The target is a thioesterase superfamily protein from Pirellulaceae.

Target sequence: MQGFPVSMELPIQWGDLDAYGHVNNVAYLKWFEAARAEYAMRVGVAVLPGQPGVGAMLASLSCRYLRPLNYPGVVVAGVRVVRLSLGSVSLECLMLDQKTGVPVAEGACDVVLVDNATGAPAPVPDHIRAAVEKLEGRPVPAKIRRR

Starting minibinder sequence: EEEIRIEFRSPNTFRLEFELPNRTITIDIRLRPDGTADLHIRVRRGGRTRTLDARARAPRLGFRARSLGHAAALVADLAFDLAAELEPFFRFPS

Backbone model:
């Protein structure tokens, strides 16, 4: 998936359907979470309960819904990091219908890093910054460029 | 085109915002220790704003958890109480 170094193929589950057989818009949020967790695992951010080290706490999220999805099907969810500040990270997600390649949703979130031993906010460790920049294939700015 | 925004303001307070074709719904949520949530709901439609305060069950949400799964579950529970206003987002029959 071009421009998104981490992507997952996520089957639409029967339980994601509403009473009319349409995919519930809440399911898109679960797919964003799955893809974000995969990114975190690849760069060394703790994702499991009780795991030592640096974890992440969601500070904000948005999801813009572009097109509905139907069952059966597969979603391709791509995630990238667009900002690395001292102790926070901004991510973007693009979700595609696998069959057509057409965008169905766009997501964004900000996370705060935390030291799992203390529960306090933590700076982005150097090894995590390096892993993110290696995965992105470029330096990642501390501030999202505007204009 | 529809959009949801979720803001985790503190370990026990959330803001949900639904941007729908003809209305904006904002829900400020405070989780209580007893497994209930206080809700302050604002519906802006056609230049008019309607507000509602409510209390709902939220027994599956933890006070320390900040996850999309918990937010999604709360949104799903609220949809039954707000079905007419959230229909474009959830497509519920009512």
């Amino acid at each position: 998936m071009q421009g998104f170094p981490v992507s997952m193929e996520l089957p639409i589950q029967w339980g994601d359907l509403d009473a009319y057989g349409h995919v519930n818009n809440v399911a898109y949020l679960k797919w964003f979470e799955a893809a974000r967790a995969e990114y975190a695992m690849r760069v060394g951010v703790a994702v499991l309960p009780g795991q030592p080290g640096v974890g992440a706490m969601l500070a904000s999220l948005s999801c813009r819904y572009l097109r509905p999805l139907n069952y059966p099907g597969v979603v391709v969810a791509g995630v990238r990091v667009v900002r690395l500040s001292l102790g926070s990270v901004s991510l973007e997600c693009l979700m595609l219908d696998q069959k057509t390649g057409v965008p169905v949703a766009e997501g964004a979130c900000d996370v705060v890093l935390v030291d799992n031993a203390t529960g306090a906010p933590a700076p982005v460790p150097d090894h995590i910054r390096a892993a993110v920049e290696k995965l992105e294939g470029r330096p990642v700015p501390a501030k999202i460029r505007r204009r | 085109e529809e959009e949801i925004r979720i803001e985790f303001r503190s370990p026990n307070t959330f803001r949900l915002e639904f941007e729908l074709p003809n209305r904006t719904i904002t829900i400020d949520i405070r989780l209580r220790p007893d497994g209930t949530a206080d809700l302050h709901i604002r519906v802006r439609r056609g230049g008019r704003t309607r507000t509602l305060d409510a209390r709902a069950r939220a027994p599956r949400l933890g006070f320390r958890a900040r996850s999309l799964g918990h937010a999604a579950a709360l949104v799903a529970d609220l949809a039954f109480d707000l079905a007419a206003e959230l229909e474009p987002f959830f497509r519920f029959p009512s």

All structures and binding effects described here are computed predictions rather than measurements.

With A56R+A71S, predicted binding improves. Neither binder position, 56 in strand 5 or 71 in a loop, holds a steady contact before or after. The binder shifts, however: its F80 gains target V26, while its I6, R66 and L68 lose packing against target L61, M57 and L29, respectively. The benefit may come from this repositioning, and the mutant becomes the template for further mutations.

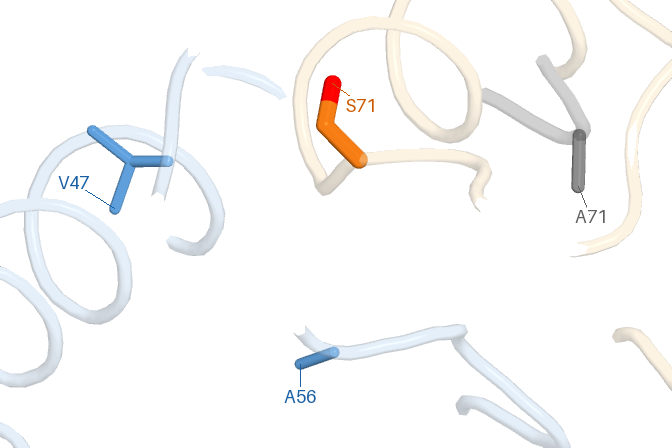
A71S near target V47 and A56 (blue), with the old side chain gray, the new one orange and the old binder laid onto the new pose. The close-ups each come from a single predicted structure, whose polar contacts are dashed; the text counts only contacts that most of the models share.

The binder is changed by E1S+I4T, and enhanced binding is predicted. At the binder's terminus, S1 gives up a salt bridge to target R64 and packing against L66. In strand 1, T4 loses target L29 but keeps the backbone hydrogen bond to C63 and adds a hydrogen bond to Y65, against which it still rests. Threonine's hydroxyl may repay the lost contacts. Both mutations are kept.

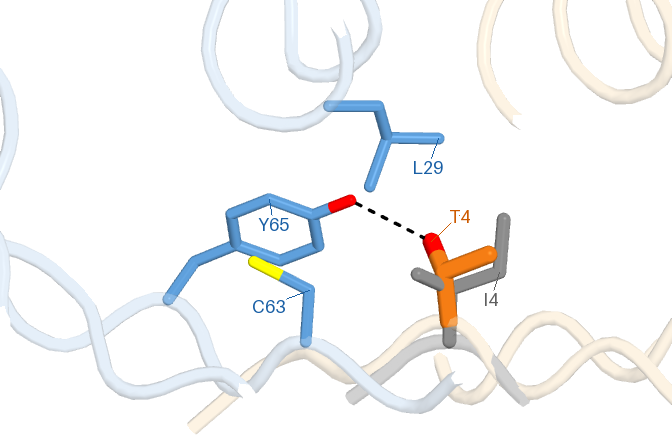
I4T with target L29, C63 and Y65.

F8L+A72G is expected to leave the binder holding the target far less tightly. In strand 1, L8 retains the backbone bond to target A59 but trades L58 for M57. In the helix, G72 loses alanine's contact with target L61, and the pose shifts. Removing an aromatic ring and loosening the helix with glycine could both contribute. The template stands.

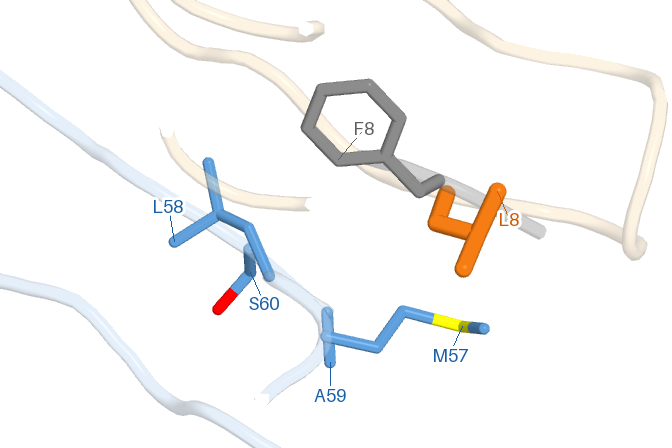
F8L with target M57, L58, A59 and S60.

The S1I+R5L pair compromises predicted affinity. Binder I1 settles against target Y65, while binder E2 loses its packing on that ring. L5 meets target S62 much as arginine did. The new terminal contact may simply displace a more useful one, and neither mutation is kept.

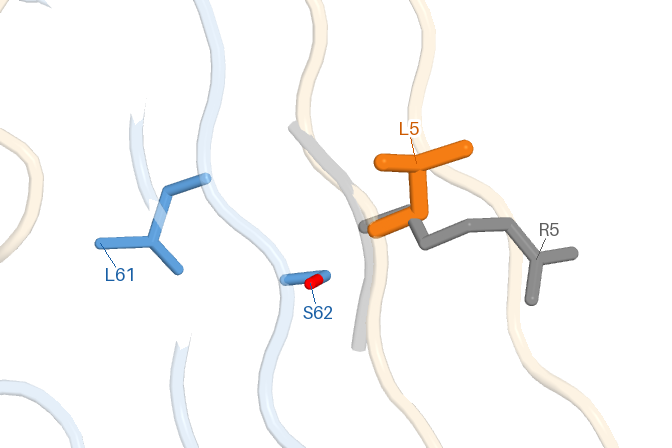
R5L with target L61 and S62.

Relative to the template, E2M+A76L is predicted to be detrimental to binding. In strand 1, methionine preserves backbone pairing and packing with target Y65 but loses glutamate's hydrogen bond to target N25. The helix gains nonpolar contact through L76 with target V26 and L29, apparently without making up the difference. The mutant is dropped.

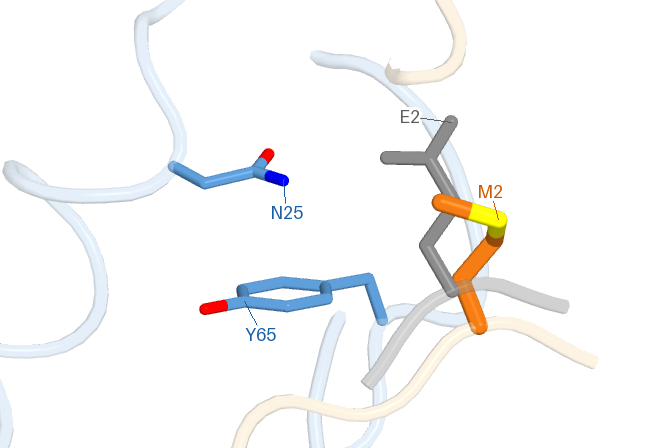
E2M with target N25 and Y65.

The computed effect of E2R+E7D on affinity is unfavorable. Binder R2 keeps only the backbone bond to target Y65, losing both the packing there and the bond to N25. Binder position 7 only grazes target A59 and S60 with either acid. The template is retained, and this second loss suggests that the E2 side chain matters.

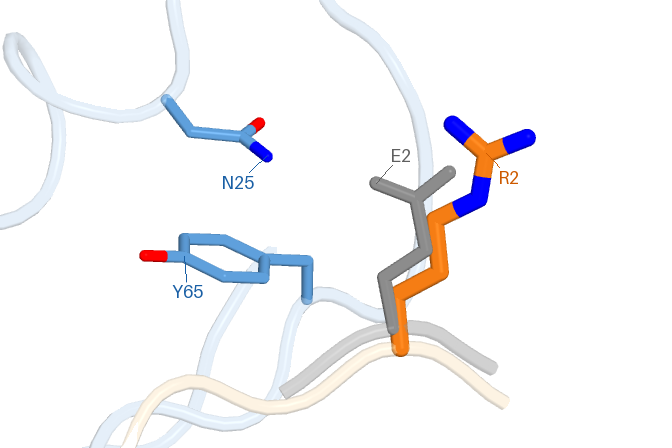
E2R with target N25 and Y65.

With G69S+D77S, predicted binding is essentially unaffected. The binder's loop makes firmer contact with target M57 through S69, while the shorter S77 in the helix almost lets go of target V26. The changes may cancel, or both may matter little. The template stays as it is.

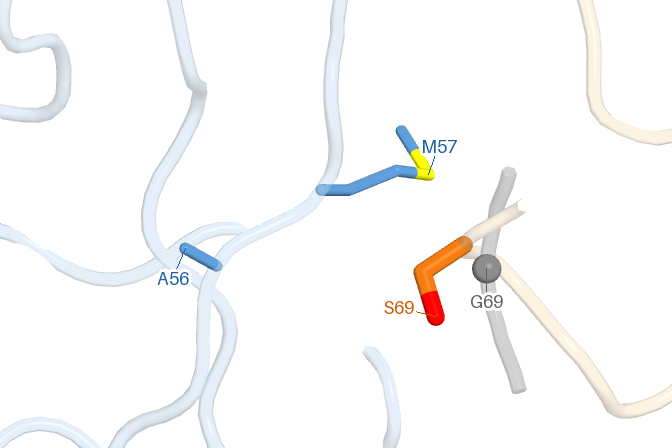
G69S with target A56 and M57.

The binder is changed by E2G+F8W, and modelled binding is impaired. W8 keeps phenylalanine's contacts with target L58 and A59 and extends to S60. G2 still pairs with the backbone of target Y65 but has no side chain to offer that ring or N25. Losing glutamate could explain the result, so tryptophan cannot be judged separately. Neither is adopted.

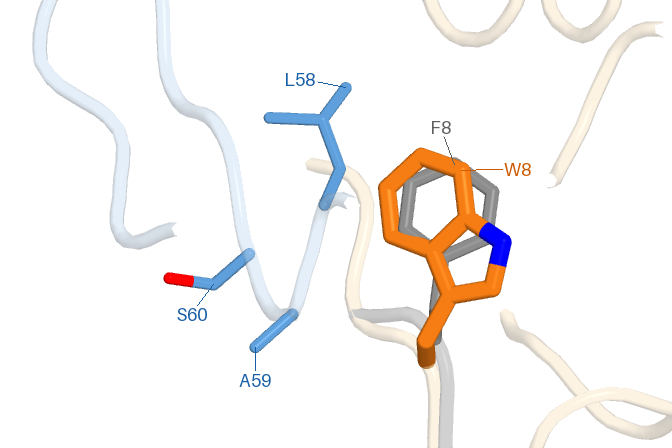
F8W with target L58, A59 and S60.

S1K+F8V is expected to loosen the binder's hold. K1 finds no lasting partner, while V8 touches the same target residues as phenylalanine, L58 and A59, and binder I6 regains packing against target L61. These contacts do not explain the decline, although valine may cover less surface. The template is unchanged.

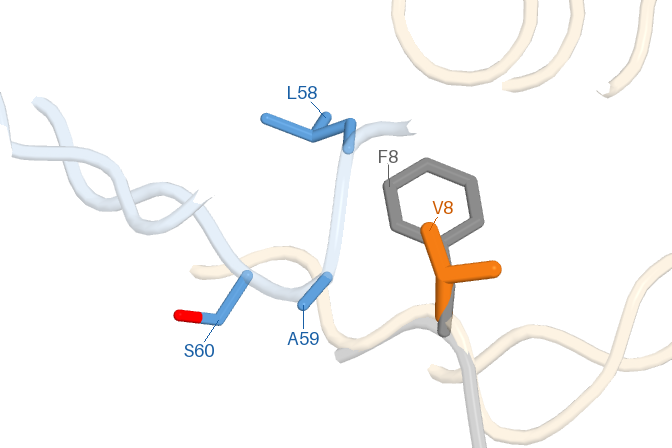
F8V with target L58, A59 and S60.

The H70F+A72M+A73V combination lowers predicted affinity, despite several new contacts. Binder loop residue F70 reaches target V47, and M72 exchanges target L61 for L58 and a backbone hydrogen bond to E33. In the binder's helix, V73 adds target V26 to alanine's partners, L29 and K30. Three larger side chains may keep the helix from seating well. The mutant is set aside.

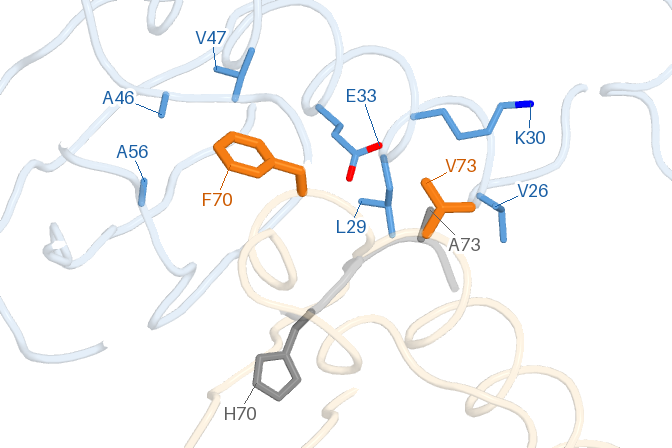
H70F+A73V near target V26, L29, K30, E33 and V47, with the old binder laid onto the new pose.

Compared with the template, E7L+A73I is predicted to harm binding. L7 stays at the fringe of target A59 and S60. Binder I73 contacts target E33 in place of L29 and K30, suggesting that a branched side chain cannot occupy alanine's spot on the target helix. Neither mutation is carried forward.

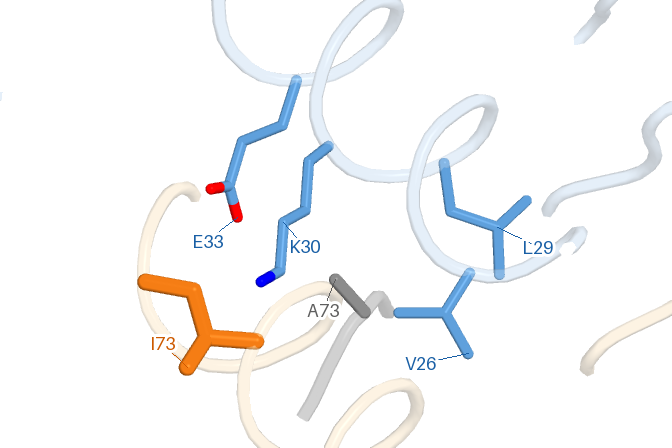
A73I with target V26, L29, K30 and E33.

The computed effect of R5E+A73L on affinity is strongly detrimental. The binder adopts a different pose, in which E5 loses target S62 and L73 retains target L29 but not K30. Bulk at position 73 is again suspect, though the charge reversal in strand 1 may share the blame. The template stands.

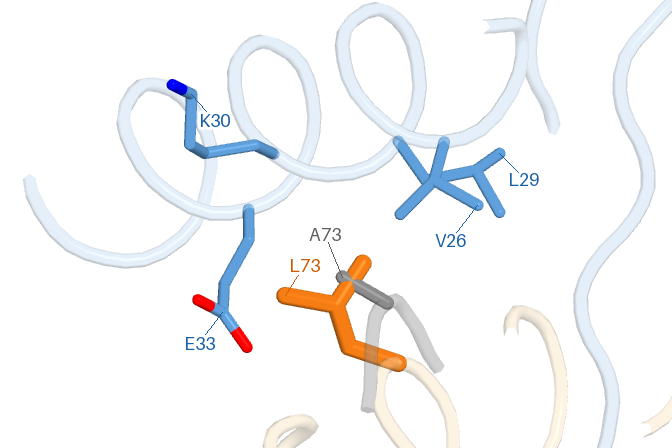
A73L with target V26, L29, K30 and E33.

With L68A+D77Q+F80Q, predicted binding improves. In the binder's loop, A68 gives up target P49 and only brushes target A56 and M57. In the helix, Q77 maintains contact with target V26, while Q80 replaces phenylalanine's packing there with a light touch along N24 to V26. The contacts offer no clear explanation, though glutamine may suit this partly polar patch. All three mutations enter the template.

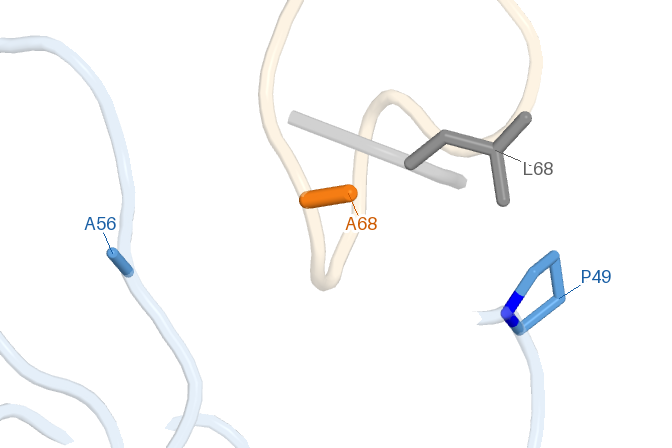
L68A with target P49 and A56.

The E3W+A73I pair compromises modelled affinity. Binder W3 lies against target R64 as glutamate did, while I73 leaves target L29 to rest on K30 and E33. Two hydrogen bonds present in the template disappear, from binder E2 to target N25 and from binder S71 to target E33. Crowding at position 73 could plausibly disturb both. The mutant is discarded.

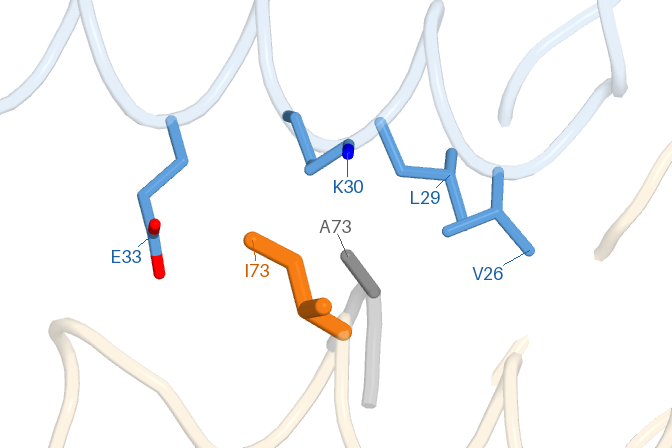
A73I with target V26, L29, K30 and E33.

Relative to the template, T51S+F90L is predicted to benefit binding. Neither binder position, 51 in strand 5 or 90 in the helix, steadily touches the target before or after. Elsewhere, binder F8 gains target S60 and binder R5 loses target S62. The effect is presumably indirect, and both mutations are kept.

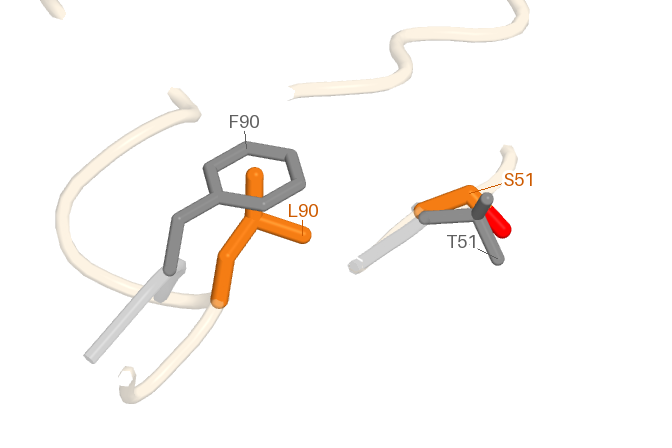
T51S+F90L, with no target residue close enough to be drawn.

This mutant is the best design overall, carrying E1S+I4T+T51S+A56R+L68A+A71S+D77Q+F80Q+F90L. Its predicted binding is far better than that of the starting design, and its interface is modelled with confidence.

Final sequence: SEETRIEFRSPNTFRLEFELPNRTITIDIRLRPDGTADLHIRVRRGGRTRSLDARRRAPRLGFRARSAGHSAALVAQLAQDLAAELEPFLRFPS

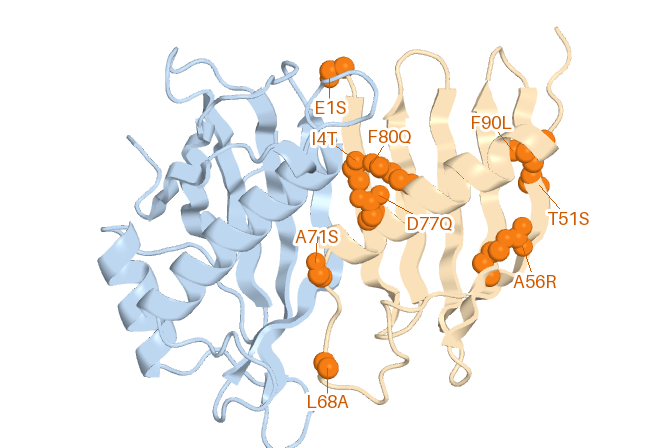
The final complex, with the target pale blue, the binder pale orange and side chains that differ from the start as orange spheres.

The predictions favor a binder whose first strand pairs with the target's strand, with backbone hydrogen bonds from binder positions 2, 4, 6 and 8 to target Y65, C63, L61 and A59, respectively. The preferred side chains are glutamate at 2 to bond with target N25, threonine at 4 to bond with Y65, and phenylalanine at 8 to cover L58 through S60.

On the binder's helix and adjoining loop, they favor a small alanine at 73 against target L29 and K30, with neutral polar residues nearby: serine at 71 for target E33, and glutamines at 77 and 80 for target V26 and N24. They argue against replacing binder E2 or F8, enlarging A73, or adding hydrophobic bulk merely to gain contacts. Because every mutant combines mutations, each of these preferences remains an inference.